# Side-chain replacements in a nanobody against a DUF86 protein

An isoleucine on one of the target's helices lies at the heart of this site, ringed by side chains from the framework and all three CDR loops of a 122-residue nanobody. The target is a DUF86 domain-containing protein from the Terrabacteria group.

Target sequence: MKDKKYIERIIAYCNKIARYLDGVSNIEAFESNEEKVDAVLLNLEQIGETAKKLSDDIKHNTTTIEWNKIIGLRNLISHEYEGVDLTLIFNVARISIPDLLSKLVKIKI

Starting nanobody: EVQLVESGGGLVQAGGSLRLFCAASGFSVSNYHMAWLRQAPGKRREWVAMIYPSGRLYYADSVKDRFTISRDNAKNTVSLQMNSLKPEDTAIYFCAAIRSELGDLFDIKWHWGQGTQVTVSS

The two are predicted to dock like this:
């Protein structure tokens, strides 16, 4: 029910991140494009926020996904600790988000 | 032990073609993000192409439609077909194997080959 809507939102955010990284060939190109940096950070935050809304049932049925780490994206990004590590964000967006997307599209709701 | 060995580099005239190979051992190439990156003199290392475990592809805009990454699971190799080469493609080309440890978004492991030189003369 509500879980299907939330999974579809997370998938959409993952796809947006992939599009924002089109043609971004290194960390310097990423860091120097403030609009892309902000867009990636916003979508990562929205993934974490939306994942918080998922039921315990779907989280228990999808054990290949570390939901606690995904939910923690918001806390990492929205905290006013040390500045955001843009190299880490770039690698998460380039490597980890496509992995998450591939697992999300296999979820049966 | 994870090892990556690149080959196929060399000197070629502009407009020519080369095929790079990356032989992997210690892991299956189908389970890793397999990538080619390059570093020209005085420049920073940049992404060239990547093939994801899913088979999804990434290409830098500068090489799009000229370069093709492919994976041979039976031989445990990844290759980069480079066509219509330009002098600006001159660089050391590195094979990389990358994976997220146990589904942890933040624990990303990198393995690098030693690199192979590609030189494109005008």
């Amino acid at each position: 029910m509500k879980d299907k809507k939330y999974i579809e939102r997370i998938i959409a955010y993952c796809n947006k991140i992939a599009r924002y990284l089109d043609g971004v060939s290194n960390i310097e190109a990423f860091e120097s494009n403030e609009e892309k940096v902000d867009a990636v950070l916003l979508n990562l935050e929205q993934i974490g926020e939306t994942a918080k809304k998922l039921s315990d049932d779907i989280k228990h049925n999808t054990t290949t996904i570390e939901w606690n780490k995904i939910i923690g994206l918001r806390n990492l990004i929205s905290h006013e600790y040390e500045g955001v590590d843009l190299t880490l964000i770039f690698n998460v967006a380039r490597i980890s988000i496509p992995d998450l997307l591939s697992k999300l599209v296999k979820i049966k709701i | 032990e994870v090892q990556l060995v690149e080959s196929g580099g060399g000197l070629v005239q502009a407009g020519g073609s080369l095929r790079l190979f990356c032989a992997a051992s210690g892991f299956s190439v189908s389970n890793y993000h397999m990538a080619w990156l390059r570093q020209a003199p005085g420049k920073r290392r940049e992404w060239v192409a990547m093939i994801y475990p899913s088979g999804r592809l990434y290409y830098a805009d500068s090489v799009k439609d000229r370069f093709t990454i492919s994976r041979d699971n039976a031989k445990n190799t990844v290759s980069l077909q480079m066509n219509s080469l330009k002098p600006e493609d001159t660089a050391i080309y590195f094979c990389a194997a990358i994976r997220s440890e146990l589904g942890d978004l933040f624990d990303i492991k990198w393995h690098w080959g030693q690199g192979t030189q590609v030189t494109v003369s005008s």

Numbering is sequential along each chain, with no antibody scheme, which makes that isoleucine target I95. All structures and binding changes here are computational predictions, not observations. Each variant is built on and compared with the baseline, the best design so far.

## L to N at position 102

We first examine L to N in CDR3, which enhances predicted binding. The leucine only grazes target E66. The asparagine grazes target T64 as well, and neighbouring binder G103 gains a backbone hydrogen bond with E66. A polar residue may help CDR3 settle against this polar target loop. N102 enters the baseline.

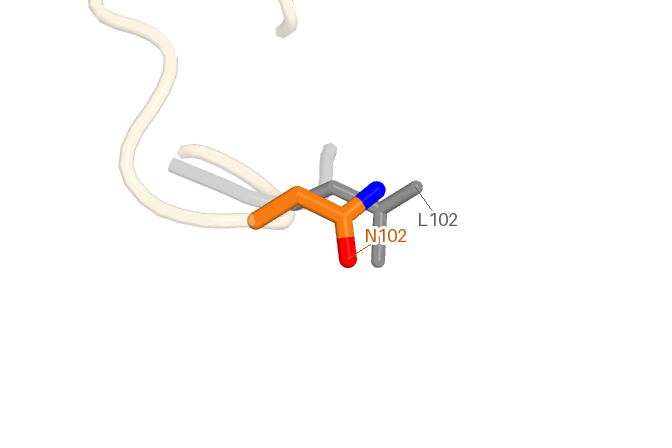
L to N at position 102, with the old side chain gray and the new one orange; target residues, blue in the close-ups, are too distant to appear here. Throughout, dashed lines are the polar contacts of just the one model drawn; the text follows the consensus of the predictions, so the two can differ.

## R to M at position 99

The predicted outcome of R to M in CDR3 is a loss of binding. The arginine brushes target I95, while methionine keeps no steady contact. Elsewhere, binder Y52 gains a hydrogen bond to the target R94 backbone, but binder H33, M50 and Y58 lose contacts with target P98, I95 and D22, respectively. The cost may be indirect, through loop shape. R99 stays.

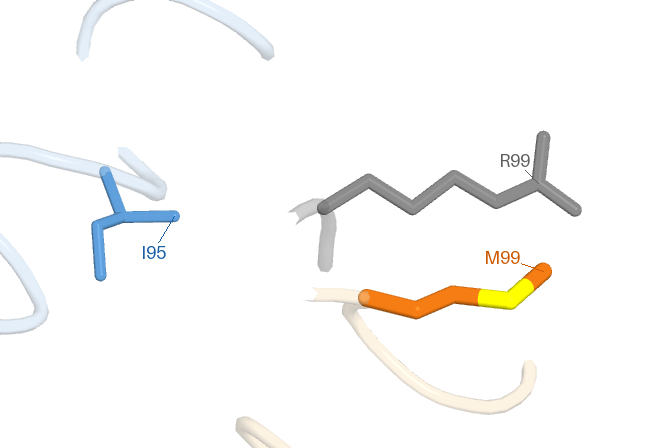
R to M at position 99, beside target I95.

## I to V at position 98 and R to N at position 99

This CDR3 pair is worth a look because it impairs modelled binding. Valine rests against target I95 as isoleucine does, and asparagine, like arginine, only skims it. The contacts do not explain the loss, and neither replacement is kept.

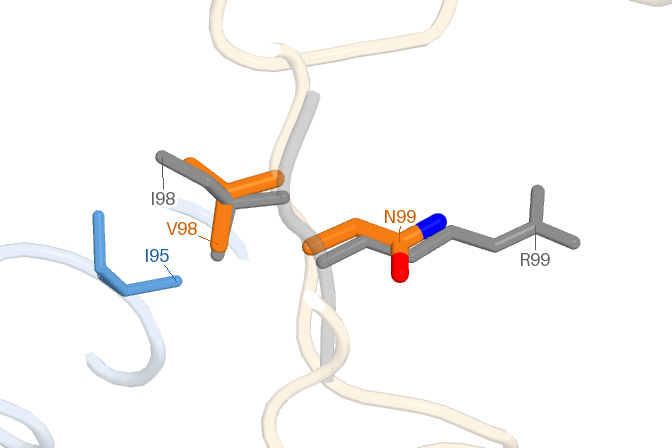
I to V at position 98 and R to N at position 99, with target I95.

## S to I at position 100

Here S to I in CDR3 is examined, and predicted binding is enhanced. Serine lies against target S96 and hydrogen-bonds to target D99. Isoleucine gives up that bond but covers target I95, S96 and D99, while several contacts shift elsewhere. Burying more nonpolar surface against the helix plausibly outweighs the lost bond. I100 is carried forward.

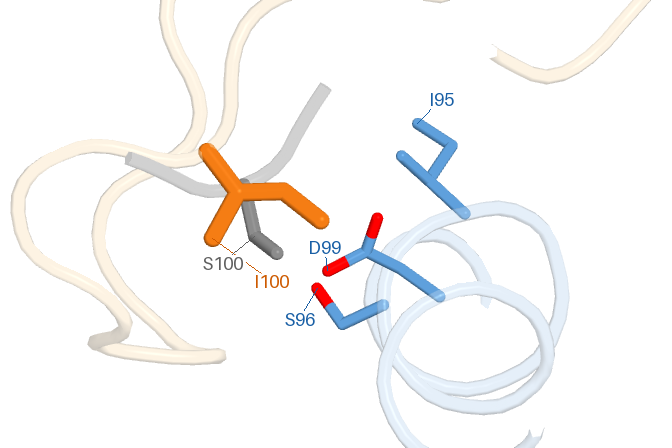
S to I at position 100, with target I95, S96 and D99.

## L to T at position 105

The outcome of L to T in CDR3 is a large predicted loss. Leucine sits against target I70 and S96, and its backbone hydrogen-bonds to S96. The variant cannot be placed reliably on the target, so its contacts are unknown. Threonine is probably too small and polar for this spot. The baseline stands.

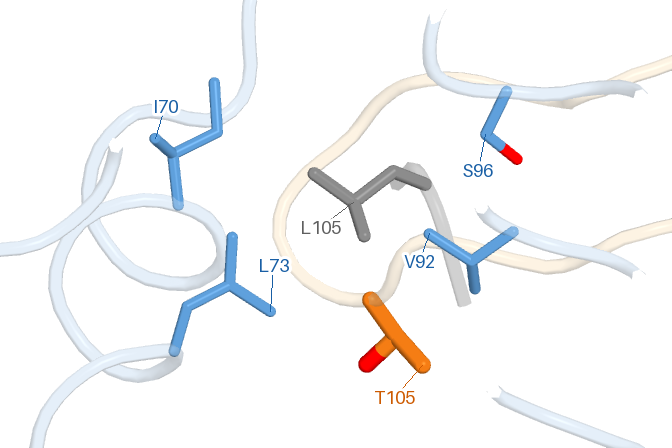
L to T at position 105, laid onto the baseline's pose, with target I70, L73, V92 and S96.

## H to F at position 33

H to F in CDR1 deserves attention because it severely impairs predicted binding. Both rings contact target I95 and D99, though farther away binder R44 loses its salt bridge with target E28. A wholly nonpolar ring may be a poor neighbour for the aspartate, but the local contacts do not establish this. H33 stays.

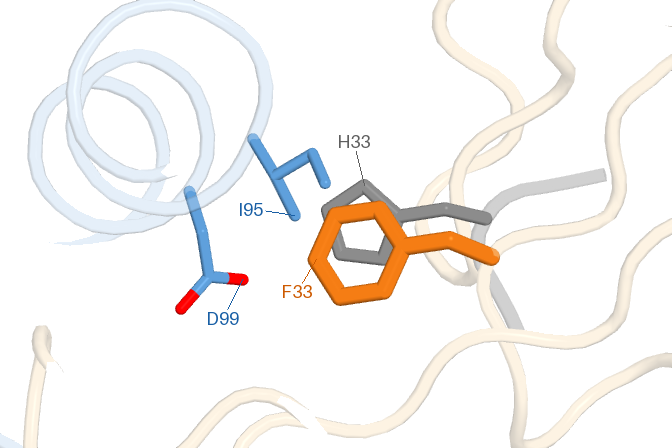
H to F at position 33, with target I95 and D99.

## D to S at position 104 and W to I at position 110

Here two CDR3 replacements are examined together, and computed binding is greatly diminished. Serine cannot reproduce the aspartate's salt bridge with target K69 and only brushes that lysine and target E66. Isoleucine loses the tryptophan's contact with target I95. This variant alone cannot apportion the damage, and both replacements are dropped.

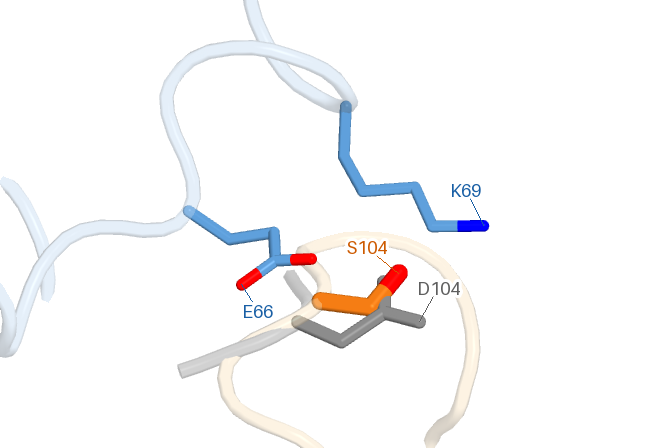
D to S at position 104, with target E66 and K69.

## D to S at position 104

The outcome of D to S alone is also a large predicted loss. Serine still touches target K69, but the salt bridge is gone, and binder F106 loses contact with target L88 and V92. This replacement is thus costly even with binder W110 intact, which suggests that the negative charge matters. D104 stays.

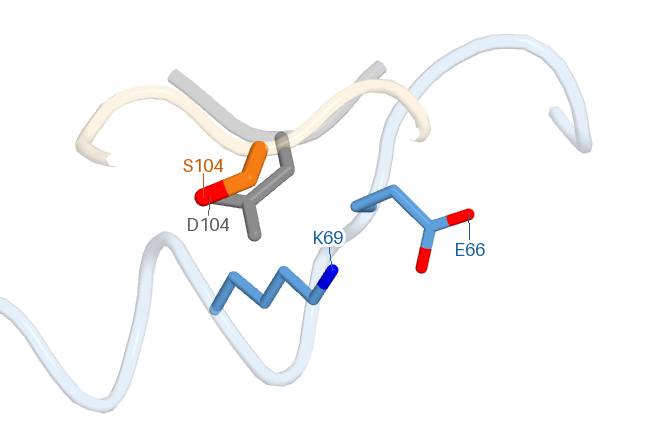
The single replacement D to S at position 104, beside target E66 and K69.

## P to I at position 53 and L to I at position 105

This pair merits a look because it greatly improves predicted binding. In CDR2, proline has no steady target contact, whereas I53 just reaches target D99. In CDR3, I105 keeps the leucine's contacts with target I70 and S96, including the backbone hydrogen bond, and adds target K69 and L73. Binder H33 and Y58 gain hydrogen bonds to target D99 and the V24 backbone, respectively.

Isoleucine branches closer to the backbone than leucine and may fit this hydrophobic patch better, but neither replacement is tested alone, so the credit belongs to the pair. Both enter the baseline.

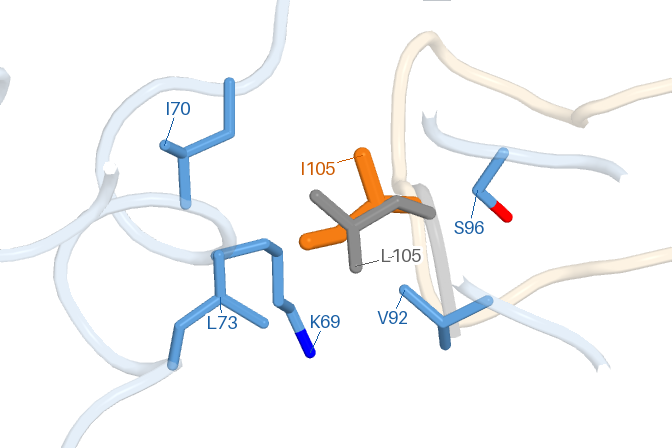
L to I at position 105, with target K69, I70, L73, V92 and S96.

## I to Q at position 105

Next we examine I to Q in CDR3, which sharply diminishes modelled binding. Glutamine retains the contact and backbone hydrogen bond with target S96 but loses target K69, I70 and L73. Its polar amide seems ill suited to a nonpolar surface. I105 stays.

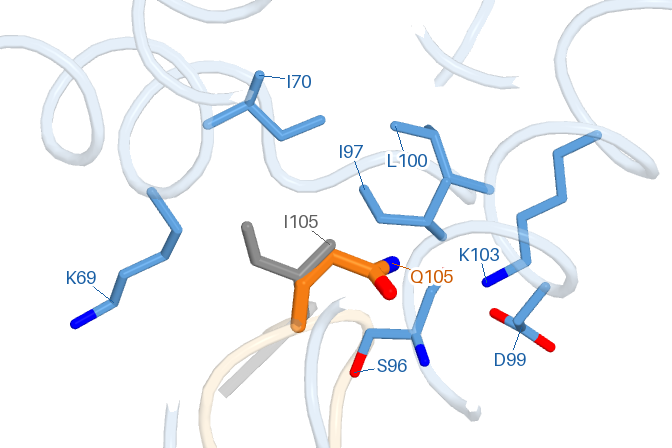
I to Q at position 105, with target residues including K69, I70, S96 and D99.

## R to Y at position 56

The predicted outcome of R to Y in CDR2 is essentially no change. Arginine makes glancing contacts with target N15, A18, P98 and L101, and tyrosine only with A18. Such light contacts at the rim probably contribute little. The baseline keeps R56.

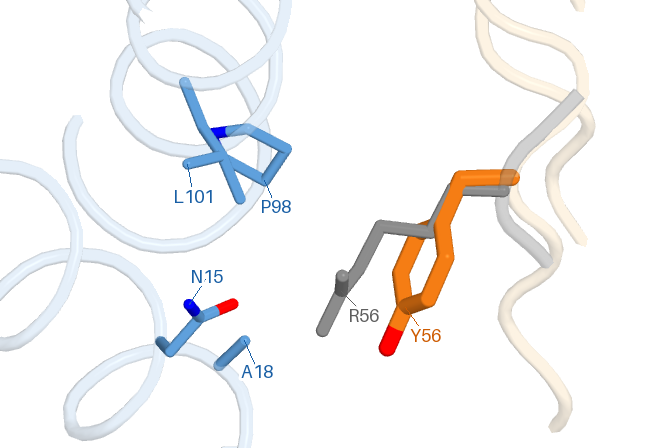
R to Y at position 56, with target N15, A18, P98 and L101.

## S to N at position 54

S to N in CDR2 is instructive because it hardly moves predicted binding. The longer asparagine settles against target S102, which serine only skims. A closer contact evidently need not make a better design, and S54 stays.

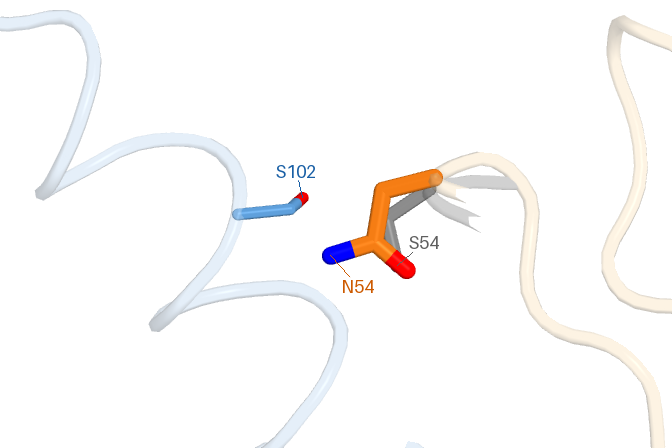
S to N at position 54, beside target S102.

## Y to A at position 59

Here Y to A in CDR2 is examined, and computed binding is largely unaffected. Tyrosine grazes target D22 and G23, while alanine makes no lasting contact. With gains and losses elsewhere perhaps cancelling, the ring appears to add little. The baseline keeps Y59.

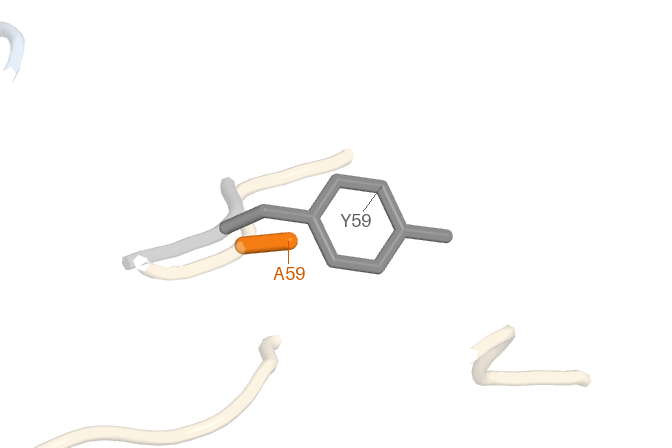
Y to A at position 59, with no target residue near enough to draw.

## Y to F at position 58

The outcome of Y to F in CDR2 is no appreciable change in predicted binding. Removing the hydroxyl removes a hydrogen bond to the target V24 backbone, but the ring still lies against target G23, V24 and R94. That bond may be dispensable, or offset by a new one between binder E46 and target N26. Y58 stays.

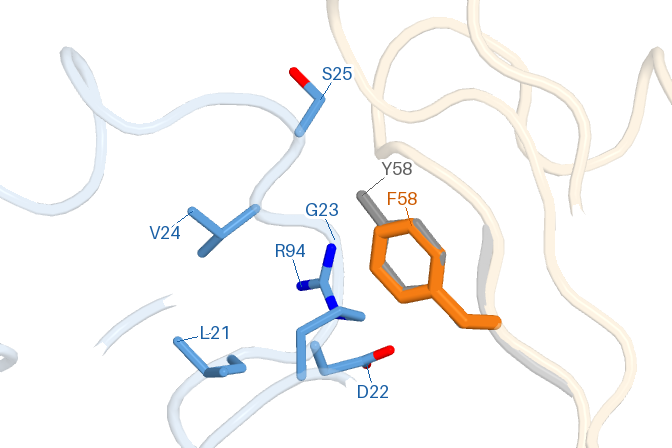
Y to F at position 58, with target L21 through S25 and R94.

## I to H at position 100 and G to V at position 103

This CDR3 pair is worth studying because it strongly impairs modelled binding. Histidine keeps the isoleucine's contacts with target S96 and D99 and adds a hydrogen bond to S96. Valine touches target E66 but lacks the glycine's backbone hydrogen bond with it, and binder H33 and Y58 also lose hydrogen bonds. Valine may restrict a backbone shape that glycine allows, although either replacement could be responsible. Neither is kept.

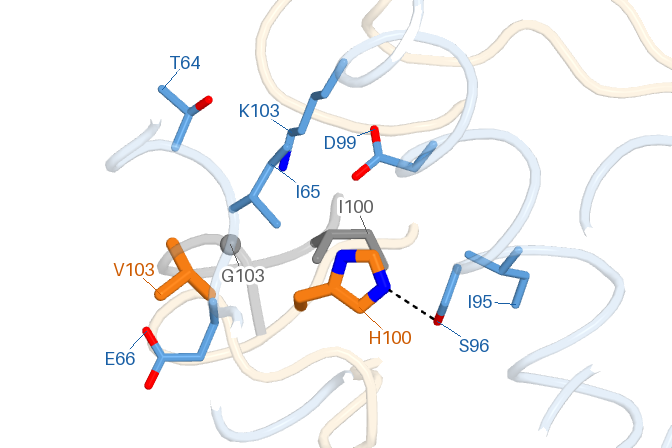
I to H at position 100 and G to V at position 103, with target residues including E66, I95, S96 and D99.

## W to L at position 110

We turn to W to L in CDR3, which leaves predicted binding about the same. Leucine does not maintain the tryptophan's contact with target I95. Binder W47, I98 and I108 still surround that residue, which may make the large ring redundant. The baseline keeps W110.

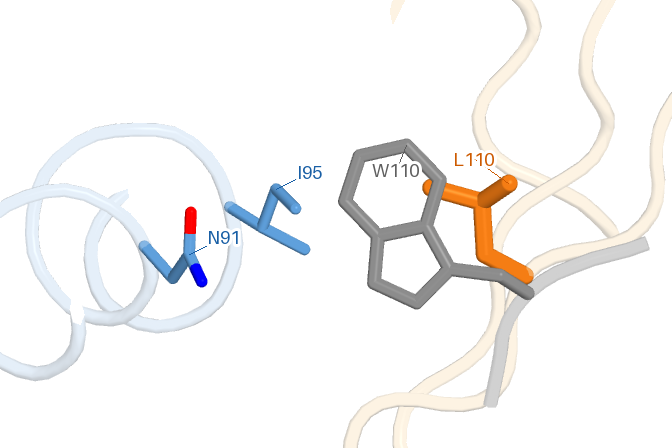
W to L at position 110, with target N91 and I95.

## I to T at position 105

The outcome of I to T in CDR3 is a large loss in computed binding. Threonine holds on to target S96, backbone hydrogen bond included, but loses target K69, I70 and L73. Both side chains are beta-branched, so branching alone seems insufficient without nonpolar bulk. I105 stays.

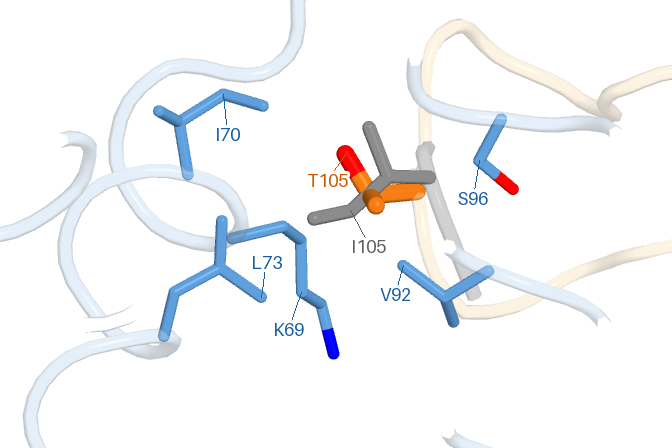
I to T at position 105, with target K69, I70, L73, V92 and S96.

## F to V at position 106 and W to H at position 110

These CDR3 replacements deserve a look because they severely impair predicted binding. In the baseline, F106 spans target K69, L73, L76, L88 and V92, and W110 meets target I95. No trustworthy arrangement of the complex emerges for the variant. Since position 110 tolerates leucine, losing the phenyl ring is the likelier cause, though histidine may contribute. Both are discarded.

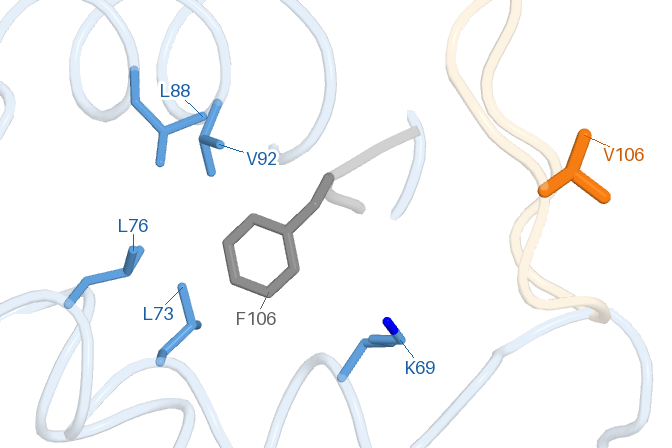
F to V at position 106, laid onto the baseline's pose, with target K69, L73, L76, L88 and V92.

## Y to F at position 52 and D to L at position 104

Here replacements in CDR2 and CDR3 are examined together, and predicted binding is greatly diminished. F52 still contacts target P98 but lacks the tyrosine's hydrogen bond to the target R94 backbone. L104 rests against target K69 without a salt bridge. As with serine at this position, the missing charge could explain the loss, leaving the value of the tyrosine hydroxyl unresolved. Neither replacement is kept.

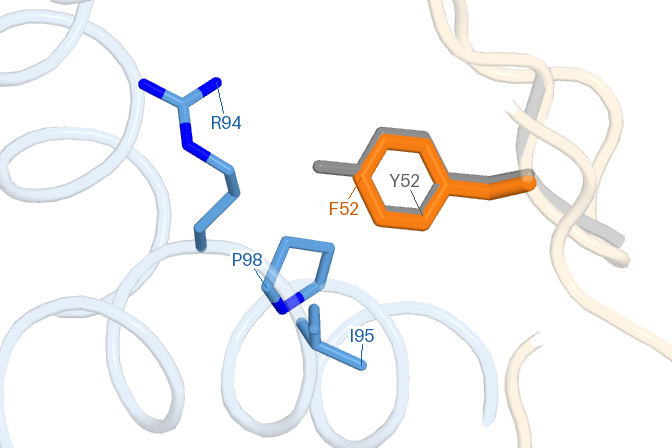
Y to F at position 52, with target R94, I95 and P98.

## The resulting design

The best design of the series carries P to I at position 53, S to I at position 100, L to N at position 102 and L to I at position 105. Its predicted binding is far better than that of the start, and its interface is modelled with confidence.

Final sequence: EVQLVESGGGLVQAGGSLRLFCAASGFSVSNYHMAWLRQAPGKRREWVAMIYISGRLYYADSVKDRFTISRDNAKNTVSLQMNSLKPEDTAIYFCAAIRIENGDIFDIKWHWGQGTQVTVSS

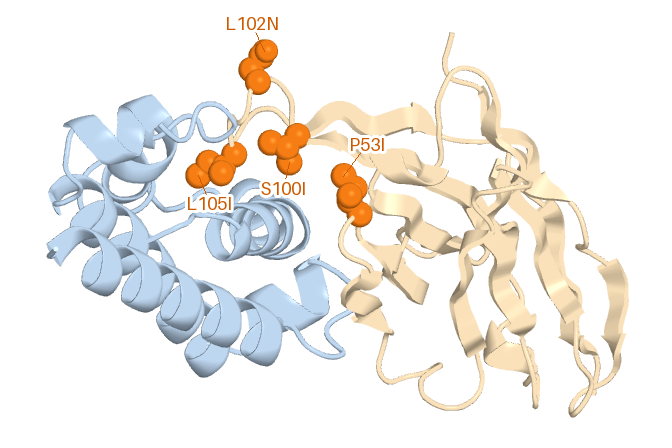
The whole final complex, with the target pale blue, the binder pale orange and the side chains that differ from the start as orange spheres.

## What this target wants from a binder

The predictions favor a CDR3 that sets a negative charge beside hydrophobic bulk. Binder D104 pairs with target K69, I105 fits against target I70 and L73, and F106 covers the neighbouring leucine-rich patch, although the evidence for that ring comes from a double replacement. Nearby in the binder, isoleucine is preferred to serine at 100, and asparagine to leucine at 102.

They also favor keeping binder H33 beside target D99, retaining binder R99 despite its scant contact and, less certainly, leaving glycine at 103. Framework residues R44, E46 and W47 meet the target around S25, E28 and I95, but are never varied. Binder positions 54, 56, 58, 59 and 110 each tolerate the single replacement tried, with no clear gain.

The changes to avoid, by these predictions, are a polar side chain at binder position 105, an uncharged one at 104, phenylalanine at 33 and, probably, a small side chain at 106.